Designing a Helical Minibinder Against a Thioredoxin Family Protein

The target is a thioredoxin family protein from Bullifex, shown here as a single chain that may be one domain of a larger protein. Proteins of this family typically carry a pair of cysteines close together in sequence, and here these are C30 and C33.

Target sequence: MGLFSFNKNKEEITPVKGSLKNIKVLGAGCSTCHKQYEYAQAACKELGLNIEVEYITDLEKIMEYGMMSMPLIVINDKVAAKGKLVRTADVKKLIEDNLL

The site lies around those cysteines. Its helical part includes S31, T32, C33, L59, E60 and M63 of the target, and its loops include A28, C30, T57, D58, G66, M67, M68, M70 and G83. It is rich in methionine, with a few polar groups and exposed loop backbone at the edges.

The starting binder is a 77-residue helical minibinder.

Starting binder: SRAVERALRRALDAEPEEAGRLVREFHDQLFGGRDPAPAEEAEALGRQAAEQARSRAQEERFLRVLLEDIVRFHRNQ

Backbone model:
């Protein structure tokens, strides 16, 4: 099915189990958290994913994960990384790993 | 703890920038200011608490959770 998770180029290299439904960056609004958001956006773009990264700074939501765990990357509602800046290449790996 | 309550009272009615600095000061007292990344995060979260709160009670909840999380983070070092 694929649901057009790719650009119809038919390379079919991406191993997809359960489509990428959402990707979120939770952060304190500091420069590091903004960079995490940018790296996550770049990762989605480089993978050819047509999905917007949500940037969440709402403290009611952040409190659920522990405030000293930022920046936090959440993929398909599962925590994929926390507590450090993850560069674009590693975010791509996280996305690929968490689609399985 | 008395340290959390003291820090909370100081930060609660401060302007966002000052609330951030006061939370960072609390963080640095526990960690000696050796690790700048967690200190920057603590400061940003303190500012956010003051900026996002719609009431004094909500700001107190945000700040208390933050200050207690800083203590917990320190304990786990």
């Amino acid at each position: 099915m694929g649901l057009f998770s790719f650009n119809k180029n038919k390379e079919e290299i991406t191993p997809v189990k359960g489509s990428l439904k959402n990707i979120k960056v939770l952060g304190a609004g500091c420069s590091t958290c903004h960079k995490q958001y940018e790296y996550a956006q770049a990762a989605c773009k480089e993978l050819g994913l047509n999905i917007e990264v949500e940037y969440i700074t709402d403290l009611e939501k952040i409190m659920e994960y522990g405030m000293m765990s930022m920046p936090l990357i959440v993929i398909n509602d599962k925590v994929a990384a926390k507590g450090k800046l993850v560069r674009t290449a590693d975010v791509k790996k996280l996305i690929e790993d968490n689609l399985l | 703890s008395r340290a959390v309550e003291r820090a909370l009272r100081r930060a609660l009615d401060a302007e966002p920038e000052e609330a951030g600095r006061l939370v960072r000061e609390f963080h640095d007292q526990l960690f000696g200011g050796r690790d700048p990344a967690p200190a920057e995060e603590a400061e940003a979260l303190g500012r956010q608490a003051a900026e996002q709160a719609r009431s004094r009670a909500q700001e107190e909840r945000f700040l208390r959770v933050l200050l207690e999380d800083i203590v917990r983070f320190h304990r786990n070092q």

Two of its helices face the target. On helix 3, E40 and A44 met C30, L45 met A28 and M67, and Q48 and Q52 reached L59 and nearby backbone. On helix 4, F62 sat among L59, E60 and M63, while V65, L66, D69, I70 and F73 ran along M63, M67 and M68. The structures were modelled and the effects on binding were computed from those models; nothing was measured, so whether any of these proteins really binds is unknown.

The first step combined P38R + D69E, on helices 3 and 4. Together the mutations were predicted to strengthen binding, and the pair became the parent. P38 had only grazed the target's M68, whereas R38 hydrogen-bonded to the backbone of M68. D69 had hydrogen-bonded to the backbone of M67; E69 kept that bond, added one to the backbone of M68, and lay against G66 and M67. Glutamate keeps aspartate's charge on a longer side chain, which probably helped it reach more of the loop, though the two mutations were not separated.

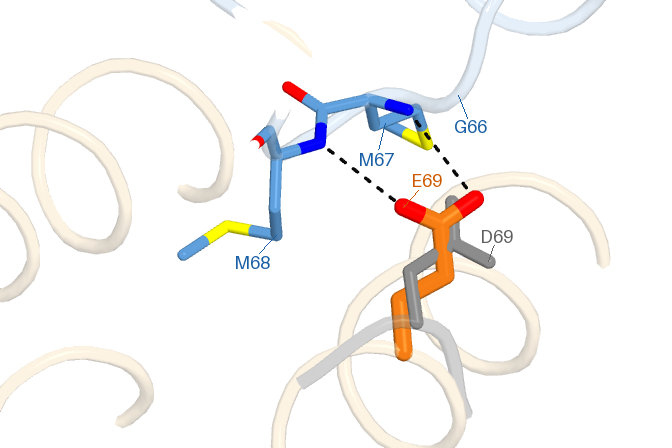
Close-up of D69E near the target's G66, M67 and M68, with the old side chain in gray, the new one in orange and the target's residues in blue. These views use one predicted model apiece and draw its polar contacts as dashes; some don't hold up in repeat predictions, and the text doesn't count them.

The next step tried E69G + F73Y, both on helix 4. Predicted affinity fell, and the parent was kept. G69 has no side chain, so the contact with G66 and the hydrogen bonds to the loop backbone disappeared. Y73 still rested on M68, as F73 had, but R38 lost its hydrogen bond to M68. The missing carboxylate is a likely contributor, although the tyrosine came with it.

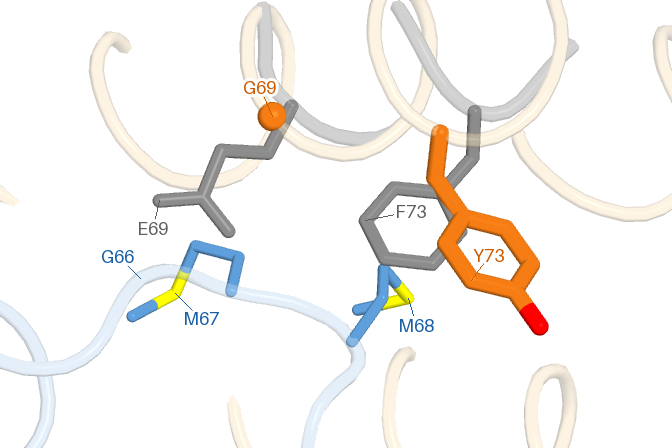
Close-up of E69G and F73Y near the target's G66, M67 and M68.

Then came Q58H + F62A, again on helix 4. The pair was predicted to weaken binding severely, and the parent stayed in place. In the parent, Q58 hydrogen-bonded to the target's E60, and F62 filled the space beside L59, E60 and M63. The variant could not be placed reliably on the target, so its own contacts cannot be read. Alanine is far smaller than phenylalanine and would probably leave much of that apolar surface uncovered, but the histidine may share the blame.

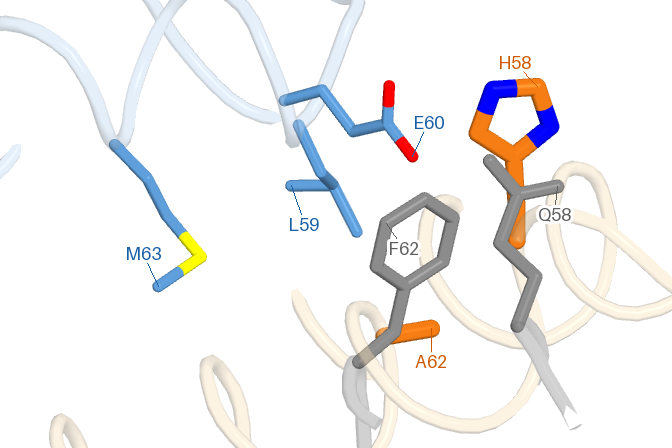
Close-up of F62A and Q58H near the target's L59, E60 and M63.

A single mutation followed, E51L on helix 3. It was favored by the calculation and became part of the parent. Neither E51 nor L51 held a steady contact with the target. Elsewhere, Q48 lost a hydrogen bond to the backbone of A28 and V65 lost its contact with M67, so the contacts do not explain the gain.

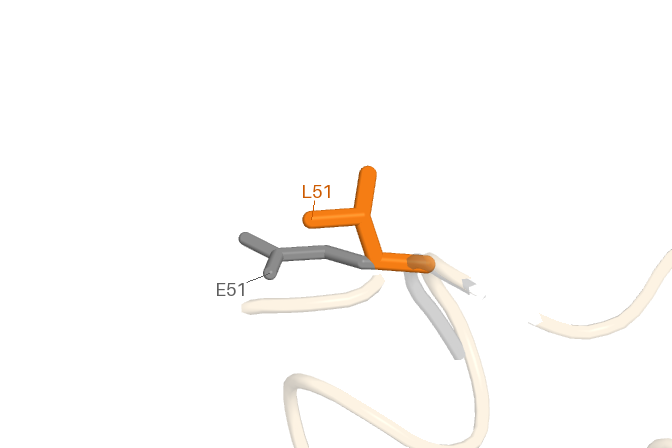
Close-up of E51L, with no target residue close enough to be drawn.

The step after that paired A44G + L45H, neighbors on helix 3. The combination was expected to hurt binding badly, and the parent was unchanged. A44 had touched the target's A28, and L45 had covered A28 and M67. With both replaced, the model no longer gave a dependable placement. Histidine is more polar than leucine and probably suits this apolar patch less well, but this step alone cannot divide the loss between the two positions.

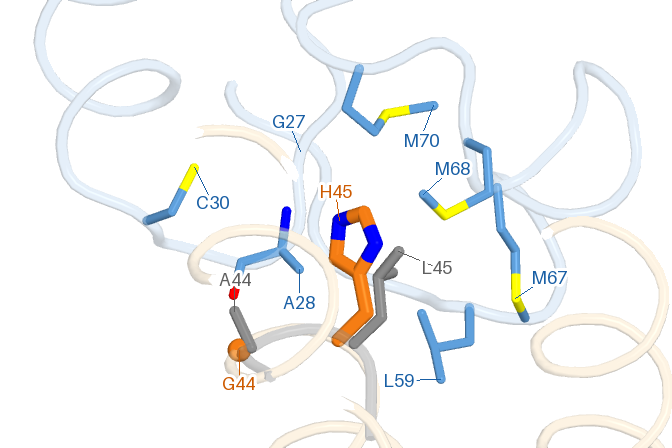
Close-up of L45H and A44G, the variant laid onto the parent's pose, near the target's A28, C30, M67 and M70.

Three helix 3 mutations were next made together: A37S + E41I + A50I. As a set they were predicted to boost binding, and all three were carried forward. Positions 37 and 50 made no steady contact with the target before or after. E41 had lain against M70, and I41 did the same; an apolar side chain is probably a better partner for methionine than a charged one. V65 also regained its contact with M67. The set was never split, so the share of each mutation is unknown.

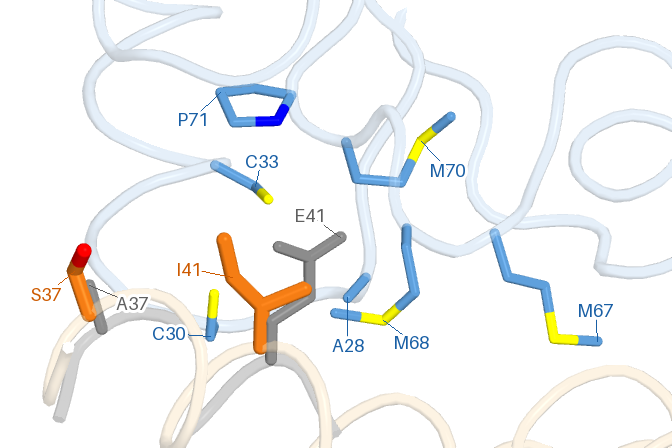
Close-up of E41I and A37S near the target's C30, M68, M70 and P71.

The following step joined A44V on helix 3 with F62I + F73Y on helix 4. Binding was predicted to diminish greatly, and the parent held. V44 still touched A28 and C30, as A44 had. I62 kept L59 and M63 but lost E60, Y73 only brushed M68, and R38 lost its contact with G83. Isoleucine lacks the flat aromatic ring of phenylalanine, which may matter at position 62, yet any of the three could have contributed.

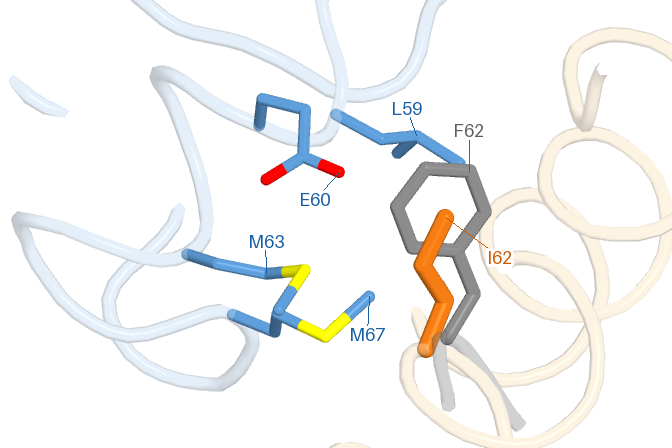
Close-up of F62I near the target's L59, E60, M63 and M67.

F73Y was then tried in other company, as A44G + V65I + F73Y. The calculation put this variant about level with the parent, which was retained. G44 only grazed A28 and no longer met C30, and Y73 again had little hold on M68. I65 covered M63 and M67 just as V65 had, and Q52 gained a contact with D58. Valine and isoleucine are both apolar and branched, which fits the unchanged contacts at 65. Because A44G was tolerated here, the histidine at 45 becomes the likelier source of the earlier large loss.

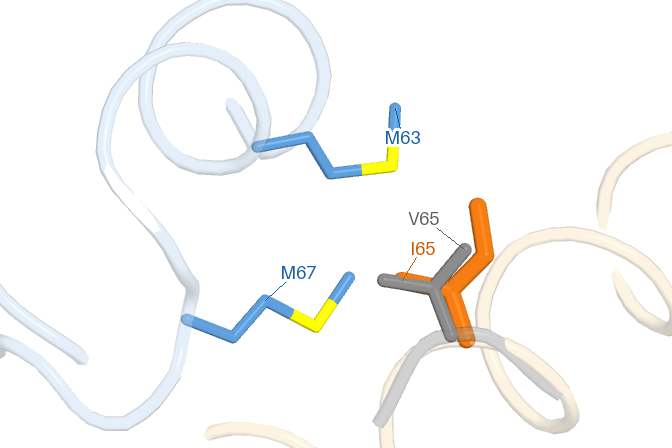
Close-up of V65I near the target's M63 and M67.

Next, A44I on helix 3 was combined with L66E on helix 4. The pair was strongly disfavored by the calculation, leaving the parent as it was. A44 had sat against A28 and C30, and L66 against M67; the variant had no trustworthy pose. Placing a charged glutamate against the apolar side chain of methionine is a plausible cause, but the bulkier residue at 44 cannot be excluded.

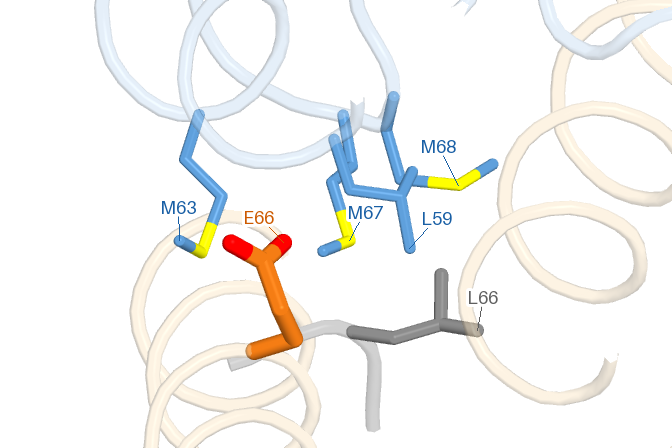
Close-up of L66E, the variant laid onto the parent's pose, near the target's L59, M63, M67 and M68.

Three polar positions on helix 3 were then altered at once: E40S + Q48A + Q52M. Predicted affinity dropped sharply, and the parent remained. E40 had lain against C30 and hydrogen-bonded to S31; Q48 had touched L59; Q52 had rested on L59 and hydrogen-bonded to the backbone of T57 and L59. No reliable placement survived. The shorter serine and the nonpolar alanine and methionine probably gave up much of this polar bonding, though which loss counted most is not resolved.

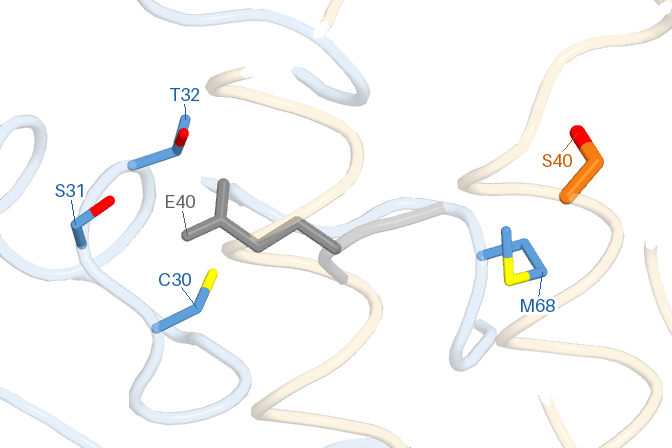
Close-up of E40S, the variant laid onto the parent's pose, near the target's C30, S31, T32 and M68.

F73M, near the end of helix 4, was tried by itself. Predicted affinity neither rose nor fell noticeably, and the parent was kept. M73 lay against M68 as F73 had, and A42 and L66 also came to touch M68. Both side chains are large and apolar, which may be why one could stand in for the other.

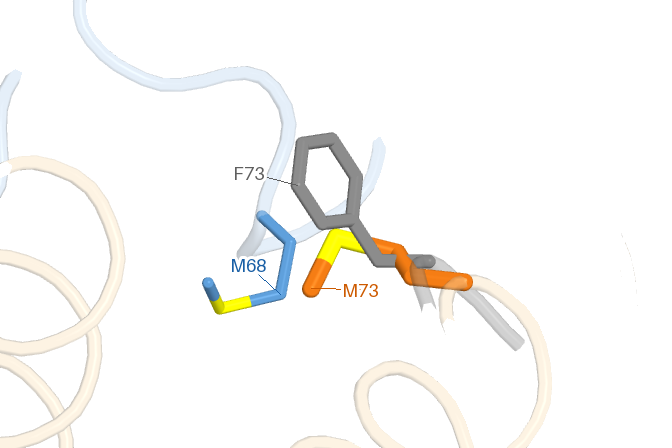
Close-up of F73M near the target's M68.

The next combination was Q48R + L51R on helix 3 with F62Y on helix 4. It was predicted to weaken binding by a wide margin, and the parent stood. The binder shifted on the target. R48 lost the contact Q48 had made with L59, R51 reached nothing steadily, Y62 kept L59 and M63 but not E60, and R38 lost its hydrogen bonds to the backbone of M68, M70 and G83. Two added positive charges and a tyrosine hydroxyl all make the binder's surface more polar, but their effects cannot be told apart.

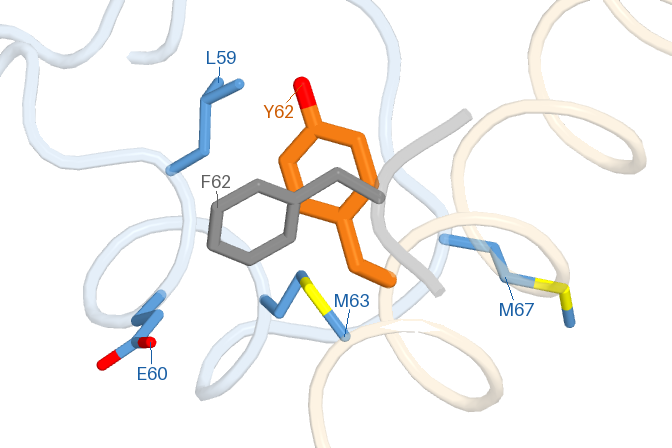
Close-up of F62Y near the target's L59, E60, M63 and M67.

Position 44 was revisited in A44Y + Q58N. This pair was expected to hurt binding heavily, and it was not adopted. A44 had met A28 and C30, and Q58 had hydrogen-bonded to E60; the new complex could not be modelled with confidence. Tyrosine is much larger than alanine and may not fit at this close contact, while asparagine is shorter than glutamine and may fall short of E60.

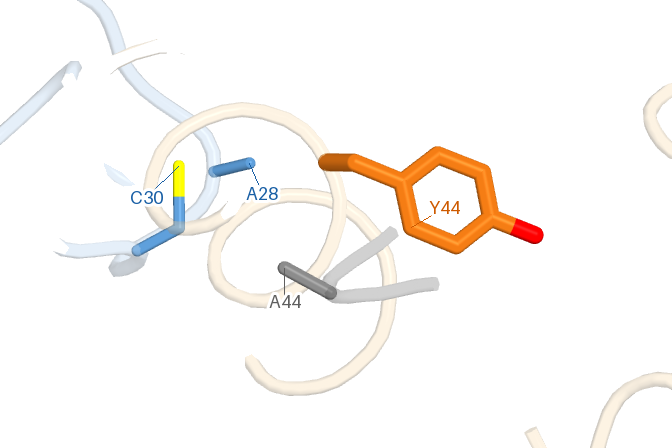
Close-up of A44Y, the variant laid onto the parent's pose, near the target's A28 and C30.

Another triple followed, A44V + R61M + F73Y. Binding was again predicted to diminish greatly, so the parent did not change. Besides the contacts of A44 and F73, the parent had a salt bridge between R61 and the target's E60. Uncharged methionine cannot form one, which may explain part of the loss, but A44V was also present in the earlier losing triple, and the variant's pose was too uncertain to settle the matter.

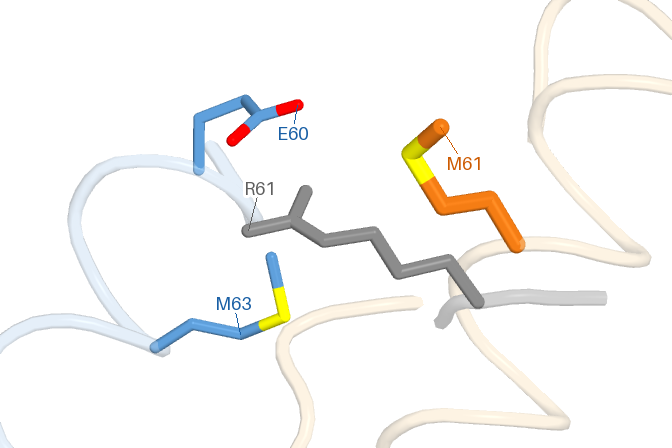
Close-up of R61M, the variant laid onto the parent's pose, near the target's E60 and M63.

Position 69 was next changed alone, with E69T. The calculation disfavored it strongly, and the parent was kept. E69 had touched G66 and M67 and hydrogen-bonded to the backbone of M67 and M68; with threonine, the binder had no dependable placement. Threonine is shorter and uncharged, so it probably cannot replace those bonds.

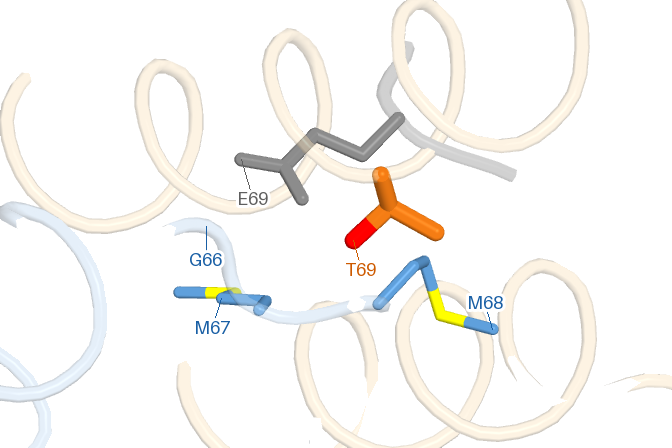
Close-up of E69T, the variant laid onto the parent's pose, near the target's G66, M67 and M68.

E69A tested the same position, also alone. Predicted affinity fell steeply once more, and the parent was retained. The same loop contacts were at stake, and the pose was again unreliable. Alanine's side chain cannot hydrogen-bond at all, which agrees with the results for glycine and threonine.

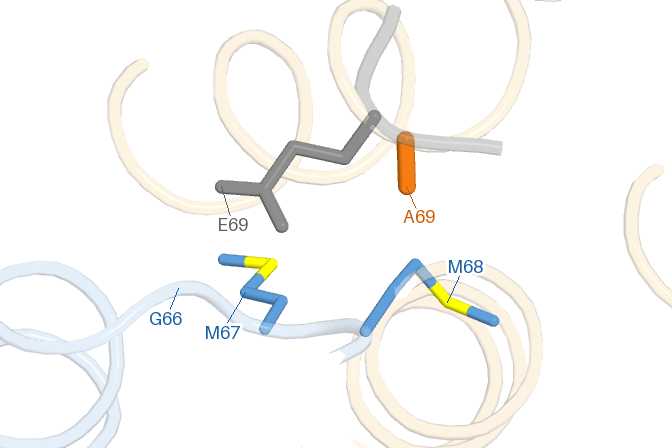
Close-up of E69A, the variant laid onto the parent's pose, near the target's G66, M67 and M68.

F62W was likewise made alone, on helix 4. It was predicted to weaken binding drastically, and the parent was left unchanged. F62 had rested on L59, E60 and M63, but W62 held no steady contact, and the whole binder moved. Q58 lost its hydrogen bond to E60, and R38 lost its contact with G83 and its hydrogen bond to the backbone of M70. Tryptophan is aromatic too, so its greater size is the likelier problem.

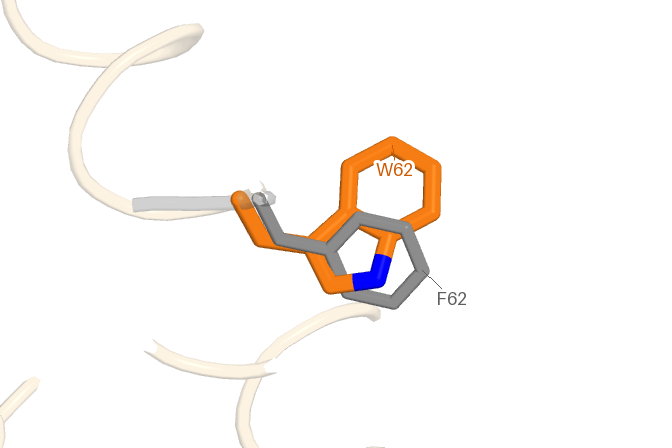
Close-up of F62W, the old binder laid onto the new pose, with no target residue close enough to be drawn.

The best design overall was therefore the parent set by A37S + E41I + A50I, which also carries P38R, D69E and E51L. Its predicted improvement over the starting binder was large, and its modelled interface is confident.

Final binder: SRAVERALRRALDAEPEEAGRLVREFHDQLFGGRDPSRAEIAEALGRQAILQARSRAQEERFLRVLLEEIVRFHRNQ

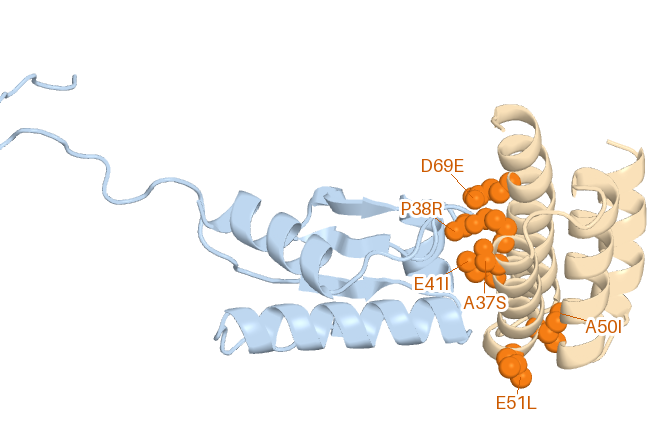
The whole final complex, with the target in pale blue, the binder in pale orange and the side chains that differ from the start as orange spheres.

What does this target want from a binder? The predictions favor an apolar core flanked by well-placed polar groups. Position 62 should stay phenylalanine: tryptophan failed alone, and alanine, isoleucine and tyrosine failed in combinations. Position 69 calls for glutamate, to hold the M67 and M68 backbone; alanine and threonine each failed alone. Position 44 should stay small, since glycine was tolerated in one combination while every variant with valine, isoleucine or tyrosine lost. Leucine is the safer choice at 45 and 66, facing M67, though histidine and glutamate there were tested only alongside other changes. Position 65 accepts valine or isoleucine, and 73 accepts phenylalanine or methionine, with tyrosine less certain. Isoleucine at 41 suits M70, and R38 bonds to the backbone of M68, M70 and G83, but both arrived with other mutations. E40, Q48 and Q52, near C30, S31 and L59, and Q58 and R61, near E60, are best left polar as they are, with the caution that none was tested alone. The gain from E51L, away from the interface, is a reminder that contacts do not account for everything.